Fitting a nanobody to a BFN domain protein

This site on a BFN domain-containing protein from Lactobacillaceae poses a problem of mixed chemistry. Leucines from helices and strands form a greasy surface, with charged side chains and backbone polar groups close by. A binder has to cover the first without leaving the others cut off from water and short of partners.

Target: MKQVAGTILSIDDGTPSFLVTVDQATGKYGFFNTTVSEDKTALASVLDELHNDLAIDLESLRLSELTTCELDAENISLFVFDHVQVDASLESKASAHGLAFVQGNKLHELFHDVKFDAAPVFD

Starting nanobody: QWQLVESGGGLVQAGGSLRLSCTASGFLSSDDEVGWYRQTAGNEREWVAFIFGSGRTKYADSVKGRFTISRDNAKNTVYLQMNSLKPEDTAVYYCAAYSYRSGSESWGQGTPVTVSS

Modelled complex:
């Protein structure tokens, strides 16, 4: 089954934060990922999971970027959404699903896996 | 449930051109993203082109420079202009979109394209 990754970019007073997974045992950050079912696009799979997990108002989301990241030695699509304001309610829902909004300056190791050339997904 | 309708497929000689159309029913807005995909015998569905709500576009490497995706918001239609066609472009072409308003995805029925050598 194909995998797809997603994140949400939120900018608060010029400070970018990204929705990430947080491994409680290691402290490592990752991108949210899910399986692309045969009857859905990768985009629909990510949006459906974000809605199911976070109850985010999908009308407020917009796709900012489509790129590639590495997961388990395979390149997968990474969808970046924006137009979300982070508040205590959203942070609480994210936490309940092992997710957090983390400032971008703490994510340089994670972003090391992004922007590798994945020709079928980019350009 | 809302729908996408594709048209414009057919038989064309290598080096020729075709223009595919994808027209959406009432849940799709100009802010929603639309993608073109293709599938060959052998069960491979391949992303081809994508147009963002902003109008920005992205293409698979295999078609970059030859295919152009565009949107006519007044007609609620997305186009795929396919130039310099090669036999390798032979496939059934599908459009797909996610409507943020409806919270759902729709696919077109597929339009076959055959490029003869």
């Amino acid at each position: 089954m194909k995998q797809v990754a997603g994140t949400i970019l939120s900018i608060d007073d010029g400070t970018p934060s990204f929705l990430v997974t947080v491994d409680q045992a290691t402290g490592k950050y990752g991108f949210f990922n899910t399986t692309v079912s045969e009857d859905k696009t990768a985009l629909a799979s990510v949006l459906d999971e974000l809605h199911n997990d976070l109850a985010i108002d999908l009308e407020s989301l917009r796709l900012s970027e489509l790129t590639t990241c590495e997961l388990d030695a395979e390149n997968i699509s990474l969808f970046v959404f924006d137009h979300v304001q982070v508040d205590a309610s959203l942070e609480s829902k994210a936490s309940a699903h092992g997710l957090a909004f983390v400032q971008g300056n703490k994510l340089h190791e994670l972003f090391h896996d992004v922007k590798f050339d994945a020709a079928p997904v980019f350009d | 449930q809302w729908q996408l309708v594709e048209s414009g497929g057919g038989l064309v000689q290598a080096g020729g051109s075709l223009r595919l159309s994808c027209t959406a029913s009432g849940f799709l807005s100009s802010d929603d993203e639309v993608g073109w995909y293709r599938q060959t015998a052998g069960n491979e569905r391949e992303w081809v082109a994508f147009i963002f709500g902003s109008g920005r576009t992205k293409y698979a490497d295999s078609v970059k420079g030859r295919f152009t995706i565009s949107r006519d918001n007044a007609k609620n239609t997305v186009y795929l202009q396919m130039n310099s066609l090669k036999p390798e472009d032979t496939a059934v072409y599908y459009c797909a979109a996610y409507s943020y308003r409806s919270g759902s995805e729709s696919w077109g029925q597929g339009t076959p394209v055959t490029v003869s050598s």

Every structure and outcome here is a computer prediction, with nothing measured in the lab. Numbering is sequential along each chain, not an antibody scheme. Target residues are labeled as such, and all others belong to the nanobody.

1. As far as predicted binding goes, R56K is beneficial. In CDR2, lysine keeps arginine's salt bridge to target E65 and its hydrogen bond to the backbone of target S64. E33 also gains a hydrogen bond to the backbone of target L63, so the benefit may be indirect. This mutant becomes the running best.

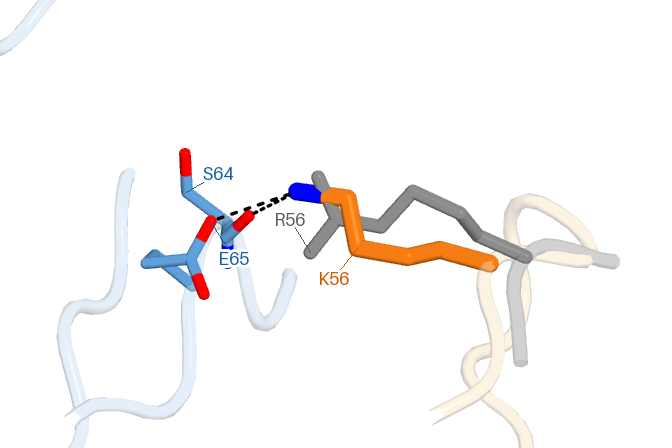
R56K beside target S64 and E65, with the old side chain gray, the new one orange and target residues blue. Here and below, any dashes link polar atoms that lie close in one sampled model; only those that persist from model to model count as bonds in the text.

2. Predicted binding under E33D/Y100N is severely impaired. In the running best, E33 in CDR1 contacts target L63, while Y100 in CDR3 covers target L47 and L58. The mutant cannot be placed reliably. A small amide probably covers leucines poorly, though this pair alone cannot assign blame.

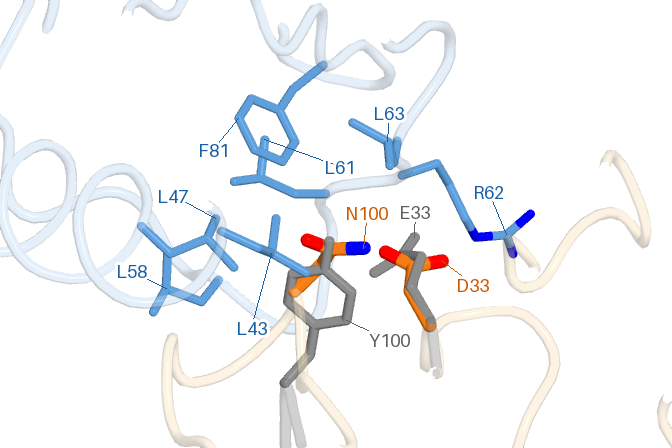
E33D/Y100N laid onto the earlier pose, near target L47, L58 and L63.

3. The binder with E33R/F52L/K56I is a far weaker predicted hit than the running best. No trustworthy pose emerges. The mutations reverse the charge beside target L63, remove the CDR2 ring lying across target L63 to L66, and give up a salt bridge to target E65. Any of these could contribute.

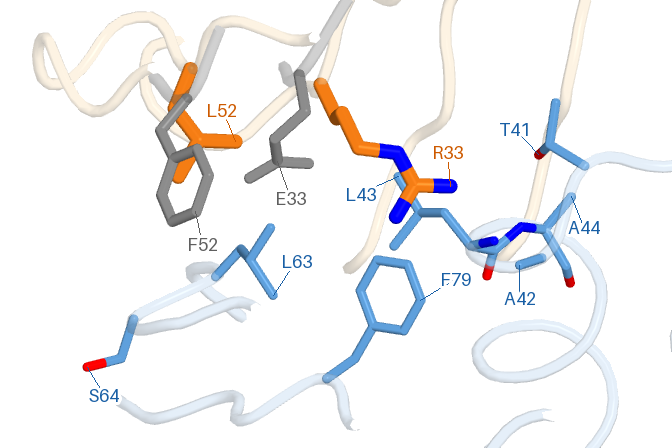
E33R and F52L laid onto the earlier pose, near target L43, L63 and S64.

4. The F52E/K58Y/Y98W mutant's modeled grip is much looser than before. E52 touches only target L63, and Y58 in CDR2 loses the salt bridge to target E65. In CDR3, W98 keeps its hydrophobic neighbors and adds target L43, but drops the hydrogen bond to target D48. These effects cannot be separated.

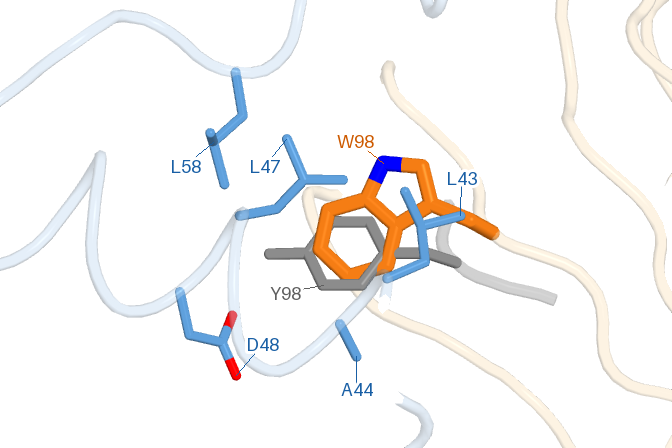
Y98W among target L43, A44, L47, D48 and L58.

5. For predicted binding, K58Y alone is detrimental. Lysine pairs with target E65 and hydrogen-bonds to the backbone of target L66. Tyrosine hydrogen-bonds to that glutamate and leans against that leucine, while F50 and F52 shift their contacts. The loss suggests that a positive charge suits this spot better than a neutral ring.

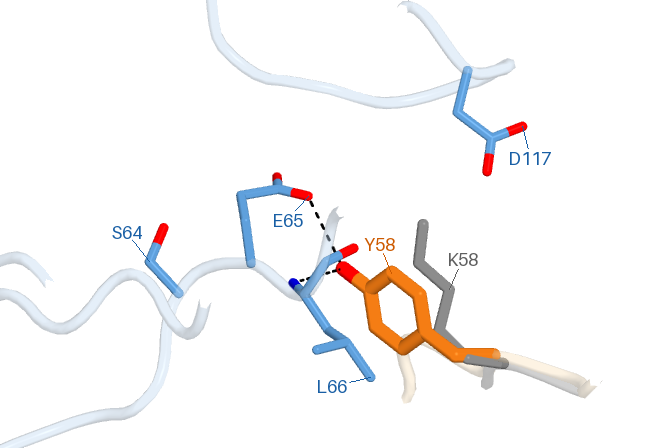
K58Y beside target S64, E65, L66 and D117.

6. Computed binding under Y100A/E105A is greatly impaired. The mutant has no dependable pose. Alanine can reproduce neither the broad contact of Y100 with target L47 and L58, nor the hydrogen bonds from E105, also in CDR3, to the side chain and backbone of target T41. Either loss could matter.

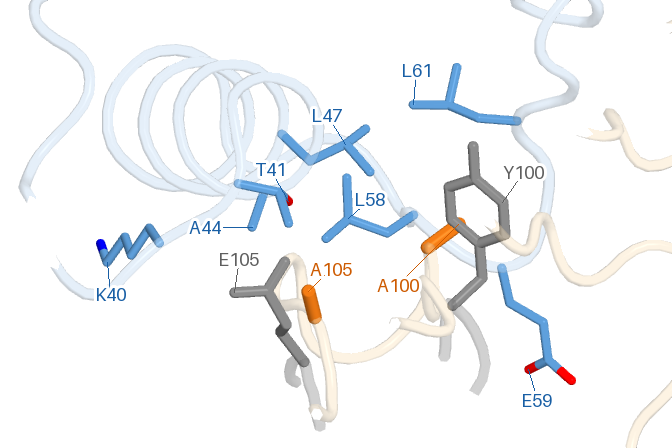
Y100A/E105A laid onto the earlier pose, near target T41, L47 and L58.

7. With K58N/Y98D/E105S, the binder is predicted to be a much weaker hit. N58 gives up the salt bridge to target E65, D98 leaves target A44, L47 and L58, and S105 touches target T41 without hydrogen bonding. New contacts, including a salt bridge from D61 to target K115, apparently fail to compensate.

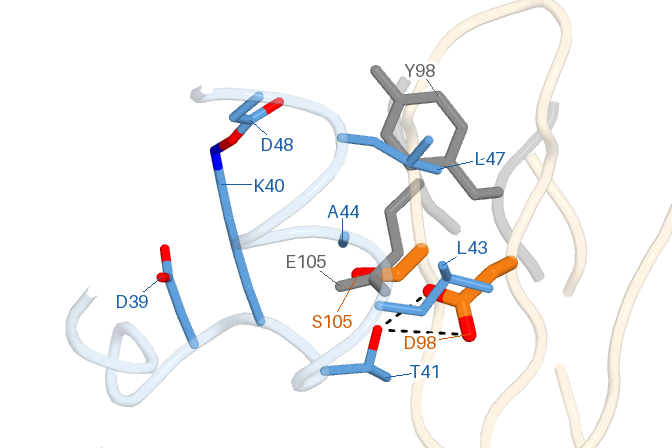
Y98D and E105S near target T41, L43, A44 and L47.

8. The E33V/A96T/E105Q mutant's predicted grip is far looser than before. Its placement is uncertain. Valine cannot make the side-chain hydrogen bond to the backbone of target L63, threonine adds bulk where A96 in CDR3 only grazes target T41, and glutamine removes a charge beside that same residue.

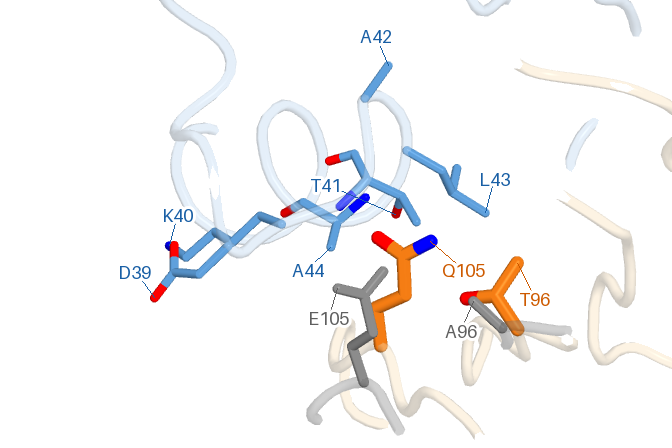
A96T and E105Q laid onto the earlier pose, near target K40, T41 and A44.

9. As far as modeled binding goes, K56R/Y98F is strongly detrimental. It undoes the first mutation and removes the hydroxyl that Y98 offers target D48. With no reliable pose to inspect, the contacts do not explain why such conservative changes cost so much.

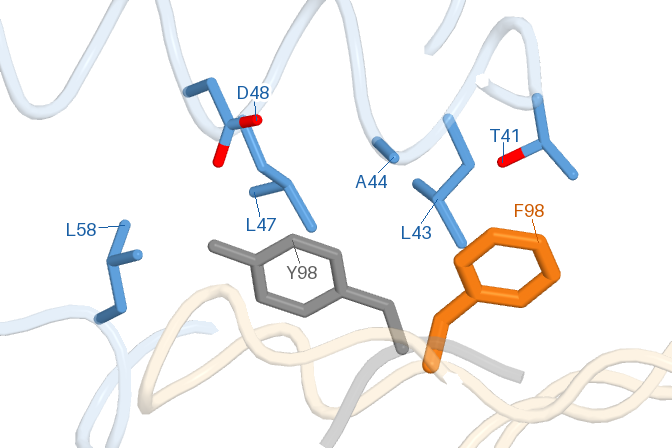
Y98F laid onto the earlier pose, near target A44, L47 and D48.

10. Predicted binding under D31N/E33D is improved. In CDR1, N31 still rests against target R62 but loses the salt bridge. D33 gives up the backbone hydrogen bond and touches target L43 as well as L63, while Y100 gains a backbone-to-backbone hydrogen bond with target E59. The loops may simply settle better. Both mutations carry forward, which casts suspicion on Y100N in mutant 2.

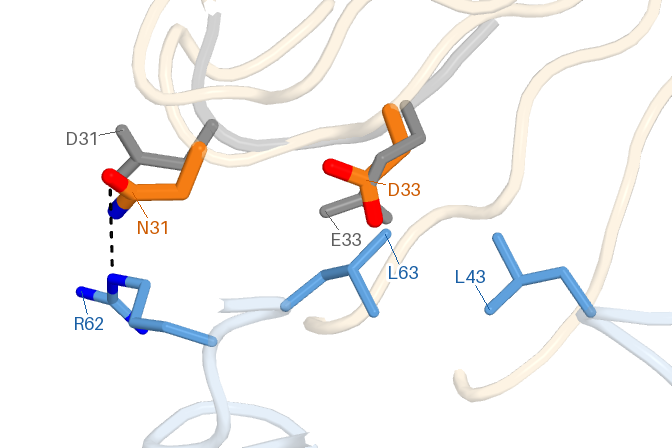
D31N/E33D beside target L43, R62 and L63.

11. The binder with S30D/F50M/K58R is a stronger predicted hit than the running best. In CDR2, flexible M50 keeps target L43 and exchanges target L63 for target F79. R58 retains the salt bridge to target E65, and framework W47 now meets target L66. Position 30 in CDR1 has no lasting contact before or after. Y98 loses its hydrogen bond to target D48, so that bond appears dispensable here. All three mutations carry forward, sharing the credit.

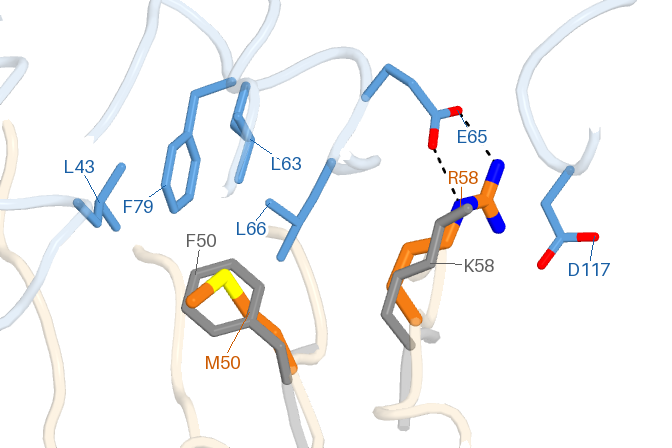
F50M and K58R near target L43, E65, L66 and F79.

12. The M50F/E105T mutant's computed grip is much looser than before. No convincing pose is found. Phenylalanine at 50 sits against target L43 in earlier designs, so suspicion leans toward the short threonine, which may miss glutamate's hydrogen bonds to target T41. Neither mutation is tested alone.

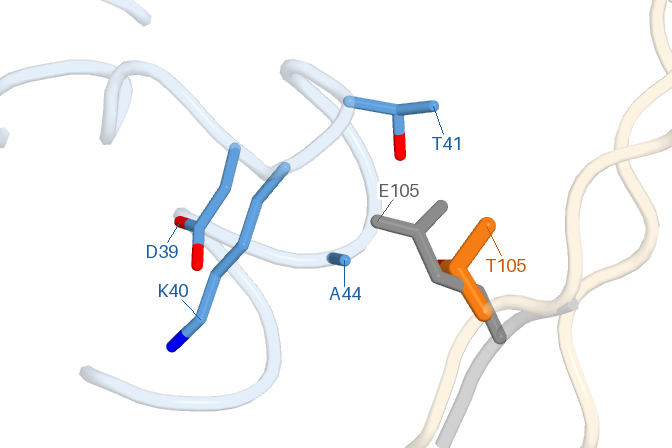
E105T laid onto the earlier pose, near target K40, T41 and A44.

13. For expected binding, N31Y/D33I is highly detrimental. Small polar residues beside target R62, L43 and L63 become larger and greasier, and the complex no longer has a clear arrangement. Crowding of CDR1 is one possible reason.

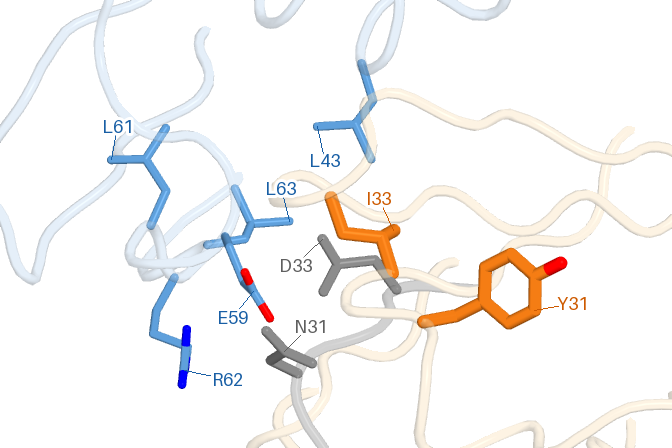
N31Y/D33I laid onto the earlier pose, near target L43, R62 and L63.

14. Modeled binding under N31D/F52T is sharply impaired. D31 regains its salt bridge to target R62, and R58 adds one to target D117. But T52 reaches only target L63, where phenylalanine spans target L63 to L66, and Y100 slips off target L58. Extra charge pairs seem a poor substitute for that coverage.

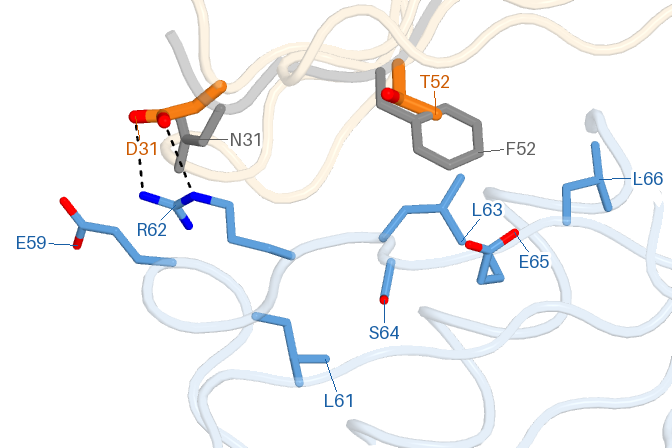
N31D/F52T along target R62, L63, S64, E65 and L66.

15. With N31Q/F52L/E105T, the binder is a far weaker predicted hit. It lengthens the amide beside target R62, removes the ring over target L63 to L66, and shortens the partner of target T41. Without a credible pose, the cause remains open.

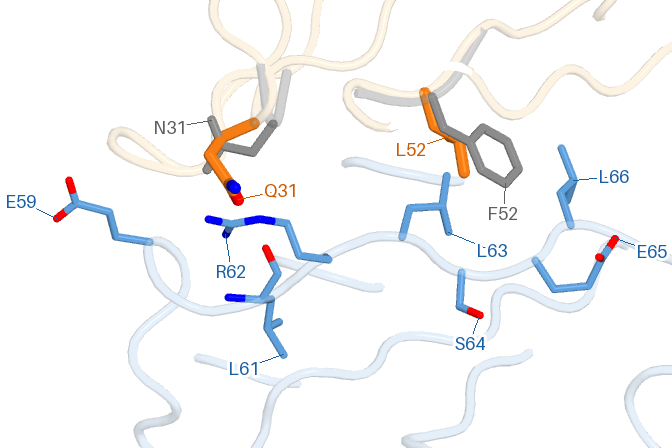
N31Q and F52L laid onto the earlier pose, near target R62, L63 and E65.

16. The D33L mutant's predicted grip is far looser than before. Aspartate touches target L43 and L63, so leucine might seem a natural match, yet this single change leaves no reliable pose. Every mutant lacking an acid at 33 fares badly, suggesting that the carboxylate matters, perhaps by supporting the loop's shape.

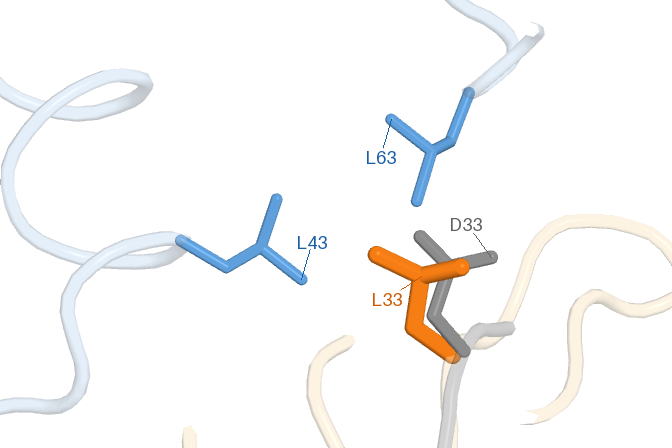
D33L laid onto the earlier pose, beside target L43 and L63.

The overall best is mutant 11, which carries S30D/D31N/E33D/F50M/R56K/K58R. Its predicted binding is far better than the starting nanobody's, and its interface is modeled with confidence.

Final nanobody: QWQLVESGGGLVQAGGSLRLSCTASGFLSDNDDVGWYRQTAGNEREWVAMIFGSGKTRYADSVKGRFTISRDNAKNTVYLQMNSLKPEDTAVYYCAAYSYRSGSESWGQGTPVTVSS

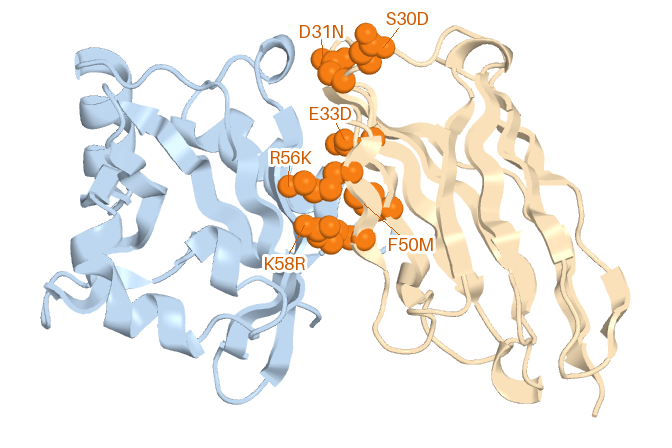
The final complex, with the target pale blue, the nanobody pale orange and side chains that differ from the start as orange spheres.

The predictions favor a binder that covers the target's leucines with aromatic rings: F52 along target L63 to L66, Y98 over target L43, A44 and L47, and Y100 over target L47, L58 and L61. Methionine at 50 fits against target L43 and F79. Around this core, they favor positive side chains at 56 and 58 for target E65, glutamate at 105 for target T41, a small polar residue at 31 and an acid at 33.

The clearest things to avoid are leucine at 33 and tyrosine at 58, each tested alone. Replacing F52, Y98, Y100 or E105 also accompanies large predicted losses, though always alongside other mutations.